Side-chain replacements in an antibody Fv against a 4-fold beta flower protein

The target is a 4-fold beta flower protein from Eubacteriales, possibly just one domain of it: MTTYFYDQKSGNPVCYSSNAKDYYTMNGVAYAYVKNGYWYSYKDNSWIGWQKDNWLYDSNGNPLYFTEKR

The starting Fv, with its heavy (HC) and light (LC) variable domains, is: VH: EVQLVESGGGLVQPGGSLRLSCAASGFTISESIMHWVRQAPGKGLEWVASIVPGPGFTSYADSVKGRFTISADTSKNTAYLQMNSLRAEDTAVYYCARQDMSTPGRYGGFNTMEYWGQGTLVTVSS VL: DIQMTQSPSSLSASVGDRVTITCRASQSVDIYVAWYQQKPGKAPKLLIYSASSLQSGVPSRFSGSRSGTDFTLTISSLQPEDFATYYCQQKNKYPWTFGQGTKVEIK

The predicted pose of the binder on its target:
């Protein structure tokens, strides 16, 4: 089952995953990996944000992306 | 019921060091972003540093980078500010503040520094 | 760094007056601006978050608004307990920055 995350402002899809652990850009490029709800960049292992339920928050605590509730 | 209590302030000579503590109760700091904000006498507020305890993310104001270190001990529910190489311009009341990240949903991400401690005074003088 | 330019730096007003304080961001901060009230010897108190959202327990005479990078705090009818210093603050991007403050004094 594919999980999509959408940009908070635009509502456009940003990334997707088939396993909720490895996320890819909509062009299929490796984007982020997830450990215990913390998202890290595949590019440089930097912390991207903090997932709480169906919302991802950035380092300022501001909403960044969301997914649909199941 | 949420409380933040700062401690560790005092008088110190230039070049000296102090460690501030922010003891939290009524919430778990692992579900928060913790901040230090300072205010020099008669002056405005200046953000100093932030920590997200889980991933260990930290950020610092340019005026303190390389001299101050923010940290957290989740087992003691306490945040710290280690201040080294202190200067006269570091003289201020230091507040710790909480940004609550425990509430899921869109509105949980809009929170900011809603709970503040009473502050602890740091005086850097020869 | 994002500068928050707050105006005026001080003002004098009477009880019952409508008071407006303005804060301009040097670049886009979206809606991520908060307003704080501070009385002498006390910690700041959050009034407004996300530009226009009223914090729980804050009287409804306080309101916030946004027009682009311009943010406004309004007190519709000033009360004796509102004489204080007010700060805006952006949390769009680290380093977080405050405006320089506005002291509201009794006329």
């Amino acid at each position: 089952m594919t999980t999509y995350f959408y940009d908070q402002k635009s509502g456009n899809p940003v990334c997707y995953s088939s396993n909720a652990k490895d996320y890819y850009t909509m062009n299929g490029v490796a984007y982020a990996y997830v450990k215990n709800g913390y998202w890290y960049s595949y590019k440089d292992n930097s912390w991207i944000g903090w997932q709480k339920d169906n919302w991802l928050y950035d380092s300022n605590g501001n909403p960044l992306y969301f997914t649909e509730k199941r | 019921e949420v409380q933040l209590v700062e401690s560790g302030g005092g008088l110190v000579q230039p070049g000296g060091s102090l460690r501030l503590s922010c003891a939290a109760s009524g919430f778990t700091i692992s579900e928060s972003i913790m901040h230090w904000v300072r205010q020099a006498p008669g002056k405005g507020l200046e953000w100093v540093a932030s920590i997200v305890p889980g991933p260990g993310f930290t950020s610092y104001a340019d005026s303190v980078k390389g001299r101050f270190t923010i940290s957290a001990d989740t087992s003691k529910n306490t945040a710290y500010l280690q201040m080294n190489s202190l200067r006269a311009e570091d003289t201020a009341v230091y507040y710790c503040a909480r940004q609550d990240m425990s509430t899921p949903g869109r509105y949980g991400g809009f929170n900011t520094m809603e709970y503040w401690g009473q502050g602890t005074l740091v005086t850097v003088s020869s | 760094d994002i500068q928050m330019t707050q105006s005026p730096s001080s003002l004098s007003a009477s009880v019952g007056d409508r008071v407006t304080i303005t804060c301009r961001a040097s670049q886009s901060v979206d809606i991520y601006v908060a307003w704080y009230q501070q009385k002498p010897g006390k910690a700041p108190k959050l009034l407004i978050y996300s530009a226009s959202s009223l914090q729980s327990g804050v009287p409804s005479r306080f309101s916030g608004s946004r027009s682009g990078t311009d943010f406004t705090l309004t007190i519709s009818s000033l009360q004796p307990e509102d004489f204080a210093t007010y700060y805006c603050q952006q949390k769009n991007k680290y380093p977080w920055t405050f405006g320089q403050g506005t002291k509201v004094e009794i006329k």

Numbering runs sequentially along each chain rather than following an antibody scheme, and residues without an HC or LC label belong to the target. The site combines a largely aromatic surface (Y38, Y40, W50, K52 and Y57 on strands, W47 on a loop) with the polar loop from S59 to P63 and nearby Q8 and K9. At the start, the HC covers the aromatics while the LC makes most of the hydrogen bonds to the polar loop.

All structures and binding effects here are computed, not measured. Each variant is built on the running best and compared with it.

Introducing LC Y94L is predicted to lower binding sharply. The tyrosine, in CDR-L3, lies against S59 and N60 and hydrogen bonds to the S59 backbone. Leucine has neither the hydroxyl nor the flat ring, which may be why the variant cannot be placed reliably on the target.

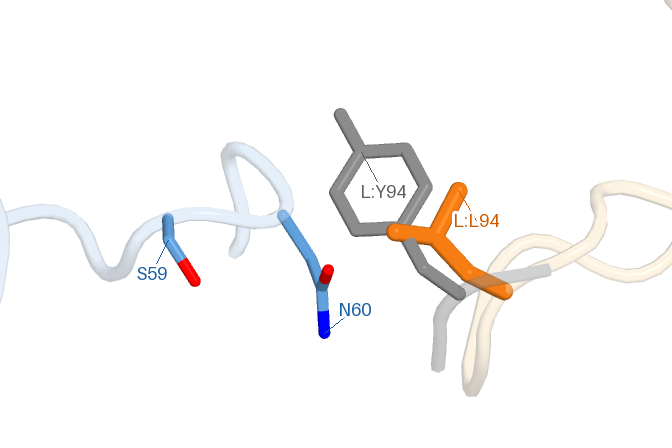
LC Y94L beside S59 and N60, with the old side chain in gray, the new one in orange and target residues in blue. Only one of the repeated predictions is pictured each time, with dashes for its possible hydrogen bonds; the discussion ignores those that don't recur across predictions.

HC G54E/M101R renders the binder much less potent in the prediction, with no dependable binding mode. HC G54 in CDR-H2 only grazes Y38, whereas HC M101 in CDR-H3 rests on W50, Y57 and G61. A charged arginine could be a poor fit for that mostly nonpolar spot, but the glutamate may be just as responsible.

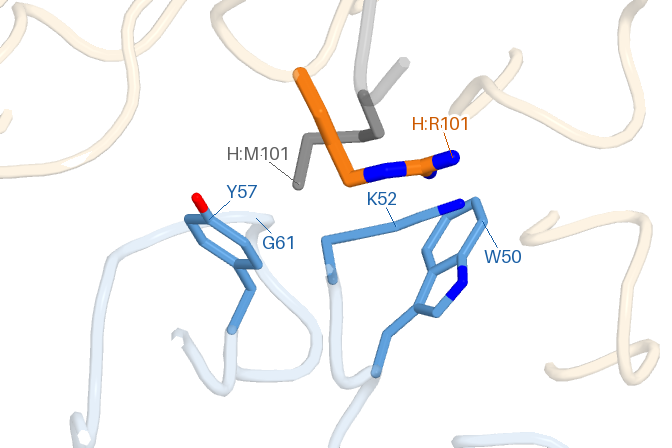
HC M101R laid onto the earlier design's pose, with W50, K52, Y57 and G61.

Variant HC Y107D/G109D gives a predicted affinity gain and becomes the running best. Neither CDR-H3 position touches the target consistently before or after, so direct contacts don't explain it. The aspartates might alter the loop's shape or its electrostatics, and their contributions can't be separated here.

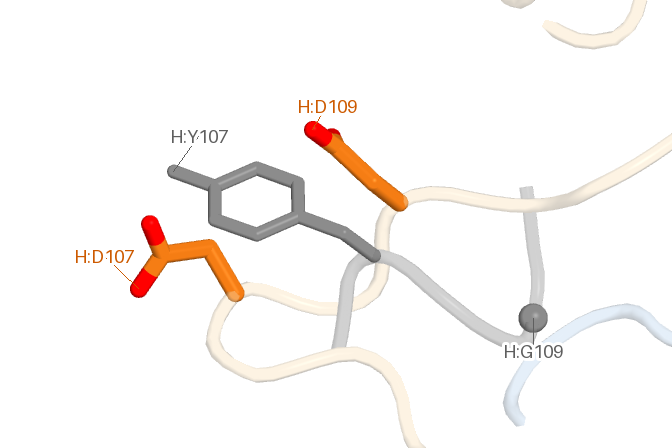
HC Y107D/G109D, with the earlier binder laid onto the variant's pose and no target residue near enough to draw.

Introducing HC G54L/LC Y32A/LC Y94L is expected to weaken binding severely. Leucine adds bulk near Y38, alanine removes the CDR-L1 ring that covers N62 and P63, and the tyrosine bonded to S59 goes too. No convincing complex emerges. LC Y94L already has that effect alone in the starting design, so we learn little about the other two replacements.

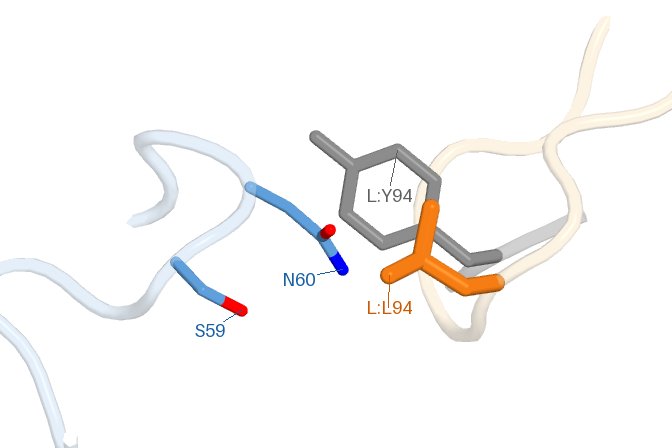
LC Y94L with S59 and N60.

HC S32R/F57M leaves the binder far less potent as modelled, and its placement is uncertain. HC S32 in CDR-H1 just brushes W50, while HC F57 in CDR-H2 sits against W47 and S59. Flexible methionine may not match a ring's fit against tryptophan, or arginine may be awkward near W50.

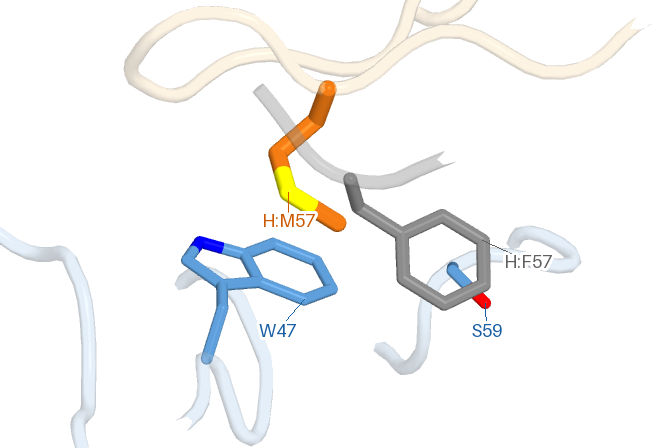
HC F57M with W47 and S59.

Variant LC Y94F shows a predicted affinity loss. Phenylalanine still leans on N60, but loses both the hydrogen bond and the packing with S59. Since only the hydroxyl is removed, that group seems to matter, and the much larger loss with leucine suggests the ring helps as well.

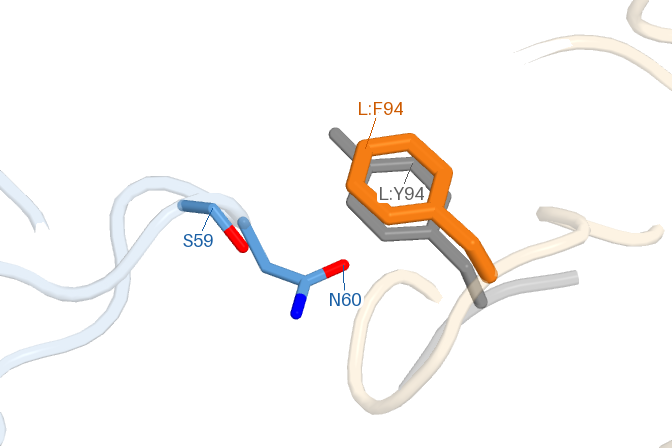
LC Y94F with S59 and N60.

Introducing LC D30S should leave predicted binding about intact, and the running best stays as it is. The CDR-L1 aspartate forms a salt bridge with K9, which serine hardly reaches. That ion pair apparently adds little, as is common where water competes for the charges.

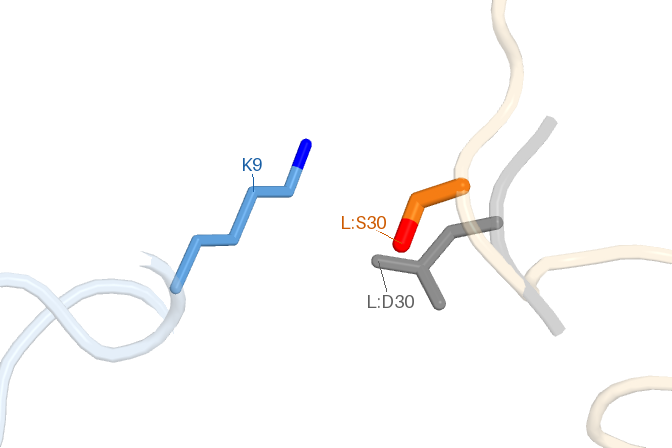
LC D30S with K9.

HC P55A renders the binder more potent in the prediction and is carried forward. Alanine keeps proline's packing against Y38 and W47 and adds a backbone hydrogen bond to Y40. Removing the proline ring frees an amide NH and relaxes the backbone, either of which could let CDR-H2 settle better against these aromatics.

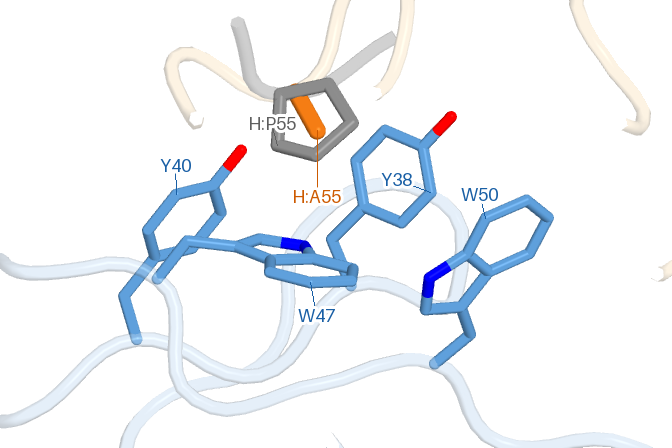
HC P55A with Y38, Y40, W47 and W50.

Variant HC S32K/LC D30R brings a large predicted affinity loss. Lysine, like serine, only skims W50, while arginine gives up the K9 salt bridge for a marginal contact with D58. Elsewhere, LC K91 loses a hydrogen bond to N62, although HC S102 and HC T103 gain bonds to G61 and Y57, and HC P104 now meets W55. Given the neutral result with LC D30S, the missing salt bridge is unlikely to be the whole story. Added positive charge or bulk at either position may disturb the fit.

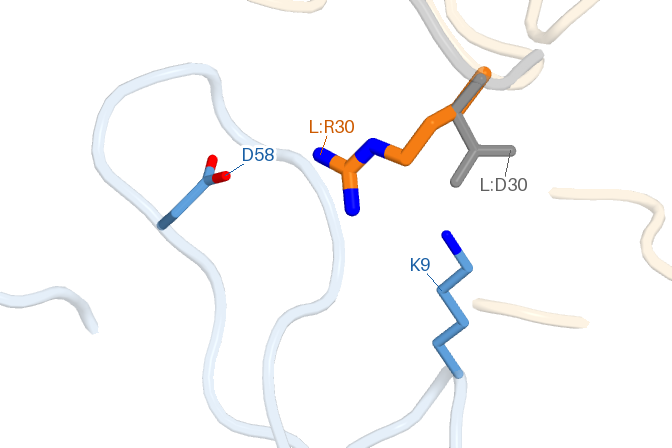
LC D30R with K9 and D58.

Introducing HC D109N lowers predicted binding. Asparagine actually packs against P63, which aspartate scarcely touches, so the contacts don't account for the loss. The side chains are nearly the same size, which points to a role for the negative charge and suggests that HC G109D contributes to the earlier gain.

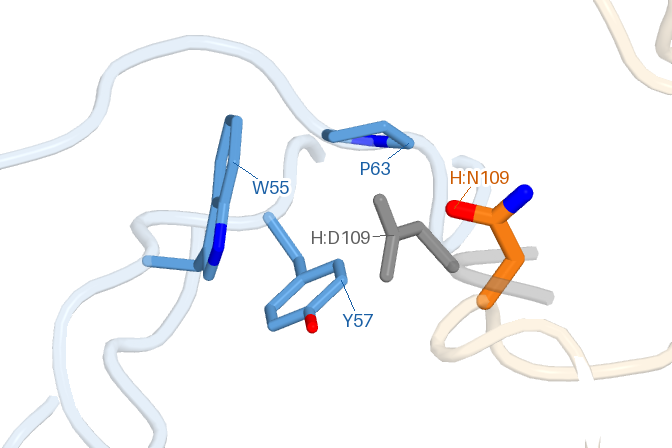
HC D109N with W55, Y57 and P63.

HC I33L/LC Y32S/LC N92I renders the binder much less potent by prediction, without a trustworthy pose. Before the change, HC I33 rests on W50, LC Y32 covers N62 and P63, and the LC N92 backbone bonds to N60. Losing the tyrosine ring is the most obvious chemical cost, but reshaping the contact with W50 or putting a branched hydrophobe by the polar loop could also hurt.

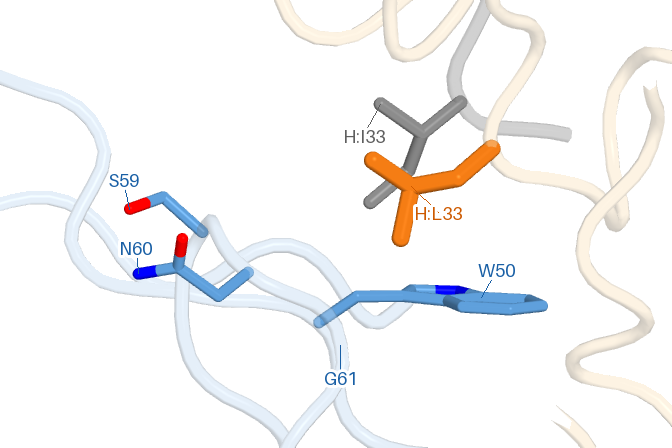
HC I33L with W50, S59, N60 and G61.

Variant HC V52Q/LC N92S comes out near parity in predicted affinity and is not kept. Glutamine in CDR-H2 lies against W47 and W50 just as valine does. The bond from LC position 92 to N60 survives, presumably because it uses the binder's backbone, which serine supplies equally well.

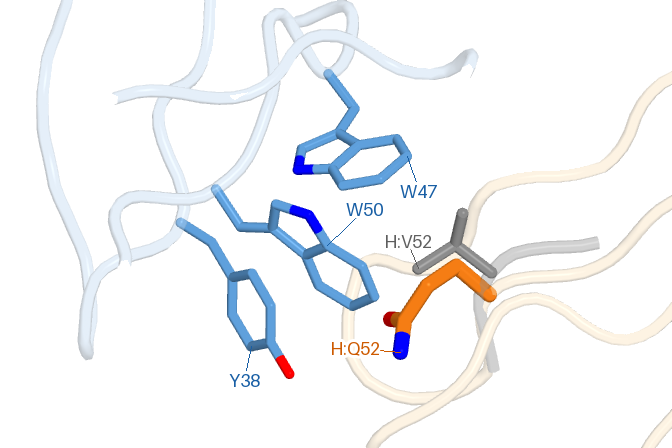
HC V52Q with Y38, W47 and W50.

Introducing HC S32L/HC F110W/LC Y94F is predicted to cut binding heavily, and no reliable complex results. The HC replacements enlarge side chains that only graze W50 and G61, respectively, and the LC replacement removes the hydroxyl that bonds to S59. LC Y94F alone costs less in an earlier background, so the added bulk may compound the damage.

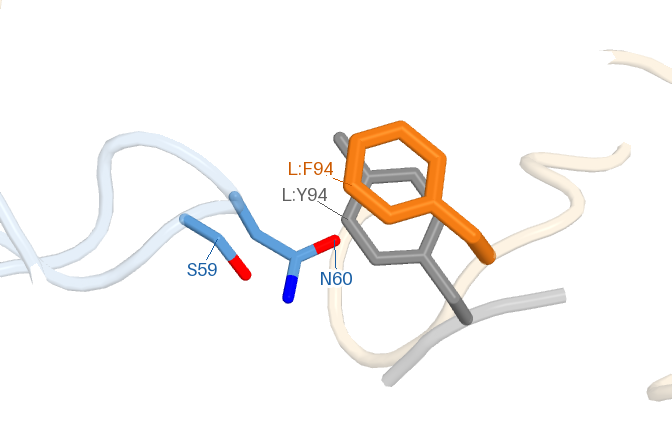
LC Y94F with S59 and N60.

HC V52Q/HC Q99M/LC N92S renders the binder more potent as computed, and all three enter the running best. At the base of CDR-H3, methionine trades glutamine's hydrogen bond to the N60 backbone for packing against N60 and G61. HC Q52 now hydrogen bonds to Y38, staying on W47 but leaving W50, and LC S92 retains the backbone bond to N60. Nearby, HC I33 picks up W47, and HC M101 shifts from Y57 and G61 toward Y38 and W47.

Because the other two replacements are neutral as a pair, HC Q99M makes the difference in this background, though it may depend on them. Glycine leaves its backbone exposed, so a flexible nonpolar side chain could fit closely over G61 and help its neighbours repack.

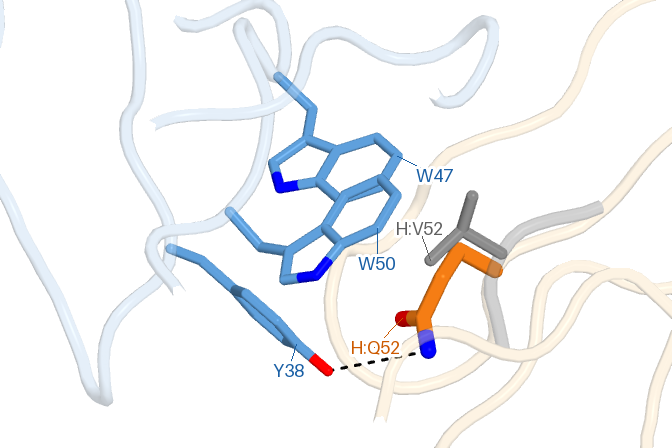
HC V52Q with Y38, W47 and W50.

Variant HC Q52W/HC G54D/LC K93V gives a large predicted affinity loss. Tryptophan contacts Y38, W47 and W50 but lacks the hydrogen bond to Y38. Aspartate only brushes Y38, where glycine brushes Y40 too, and LC position 93 stays marginal to N60. HC M101 regains G61, but HC M99 loses it, and HC I33 comes off both W47 and W50. The big indole may be displacing useful neighbours, although the other replacements can't be cleared.

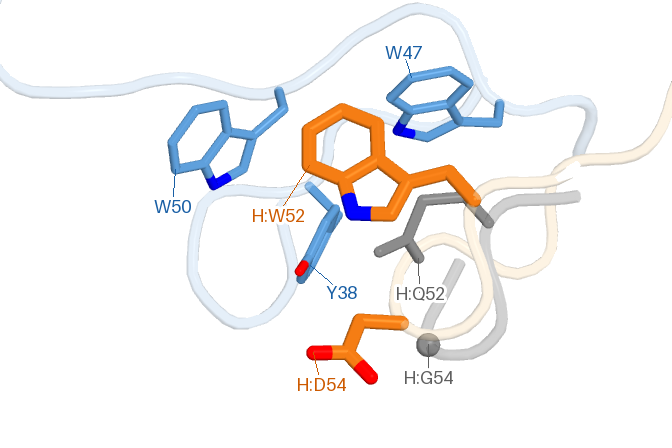
HC Q52W/G54D with Y38, W47 and W50.

The best design overall carries HC V52Q/P55A/Q99M/Y107D/G109D and LC N92S. It has a confidently modelled interface and is predicted to bind far better than the start: VH: EVQLVESGGGLVQPGGSLRLSCAASGFTISESIMHWVRQAPGKGLEWVASIQPGAGFTSYADSVKGRFTISADTSKNTAYLQMNSLRAEDTAVYYCARMDMSTPGRDGDFNTMEYWGQGTLVTVSS VL: DIQMTQSPSSLSASVGDRVTITCRASQSVDIYVAWYQQKPGKAPKLLIYSASSLQSGVPSRFSGSRSGTDFTLTISSLQPEDFATYYCQQKSKYPWTFGQGTKVEIK

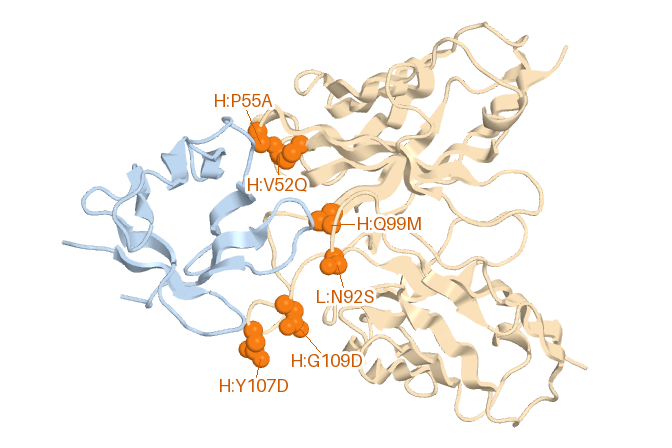
The whole final complex, with the target in pale blue, the binder in pale orange and side chains that differ from the start as orange spheres.

So what does this target want? Over Y38, W47 and W50, the predictions favor a close fit of mostly nonpolar side chains: HC I33, HC F57, HC M101 and a small HC A55, whose backbone bonds to Y40. HC Q52 adds a polar link to Y38, and CDR-H3 backbone groups bond to W50, K52, Y57 and G61.

Along the S59 to P63 loop, they favor hydrogen bonds backed by packing. LC Y94 has the clearest support, apparently needing both ring and hydroxyl. LC W96, LC K91 and the LC S92 backbone bond to N60, with LC K91 also holding N62, while LC Y32, HC F110 and HC M99 cover the loop. Aspartate is preferred over asparagine at HC position 109 despite little direct contact, and the salt bridge to K9 looks optional.

The predictions argue most directly against replacing LC Y94 or neutralizing HC D109. Larger residues at HC S32 or HC G54, removal of the LC Y32 ring and added positive charge also appear only in much poorer variants, but always alongside other replacements, so treat those as cautions.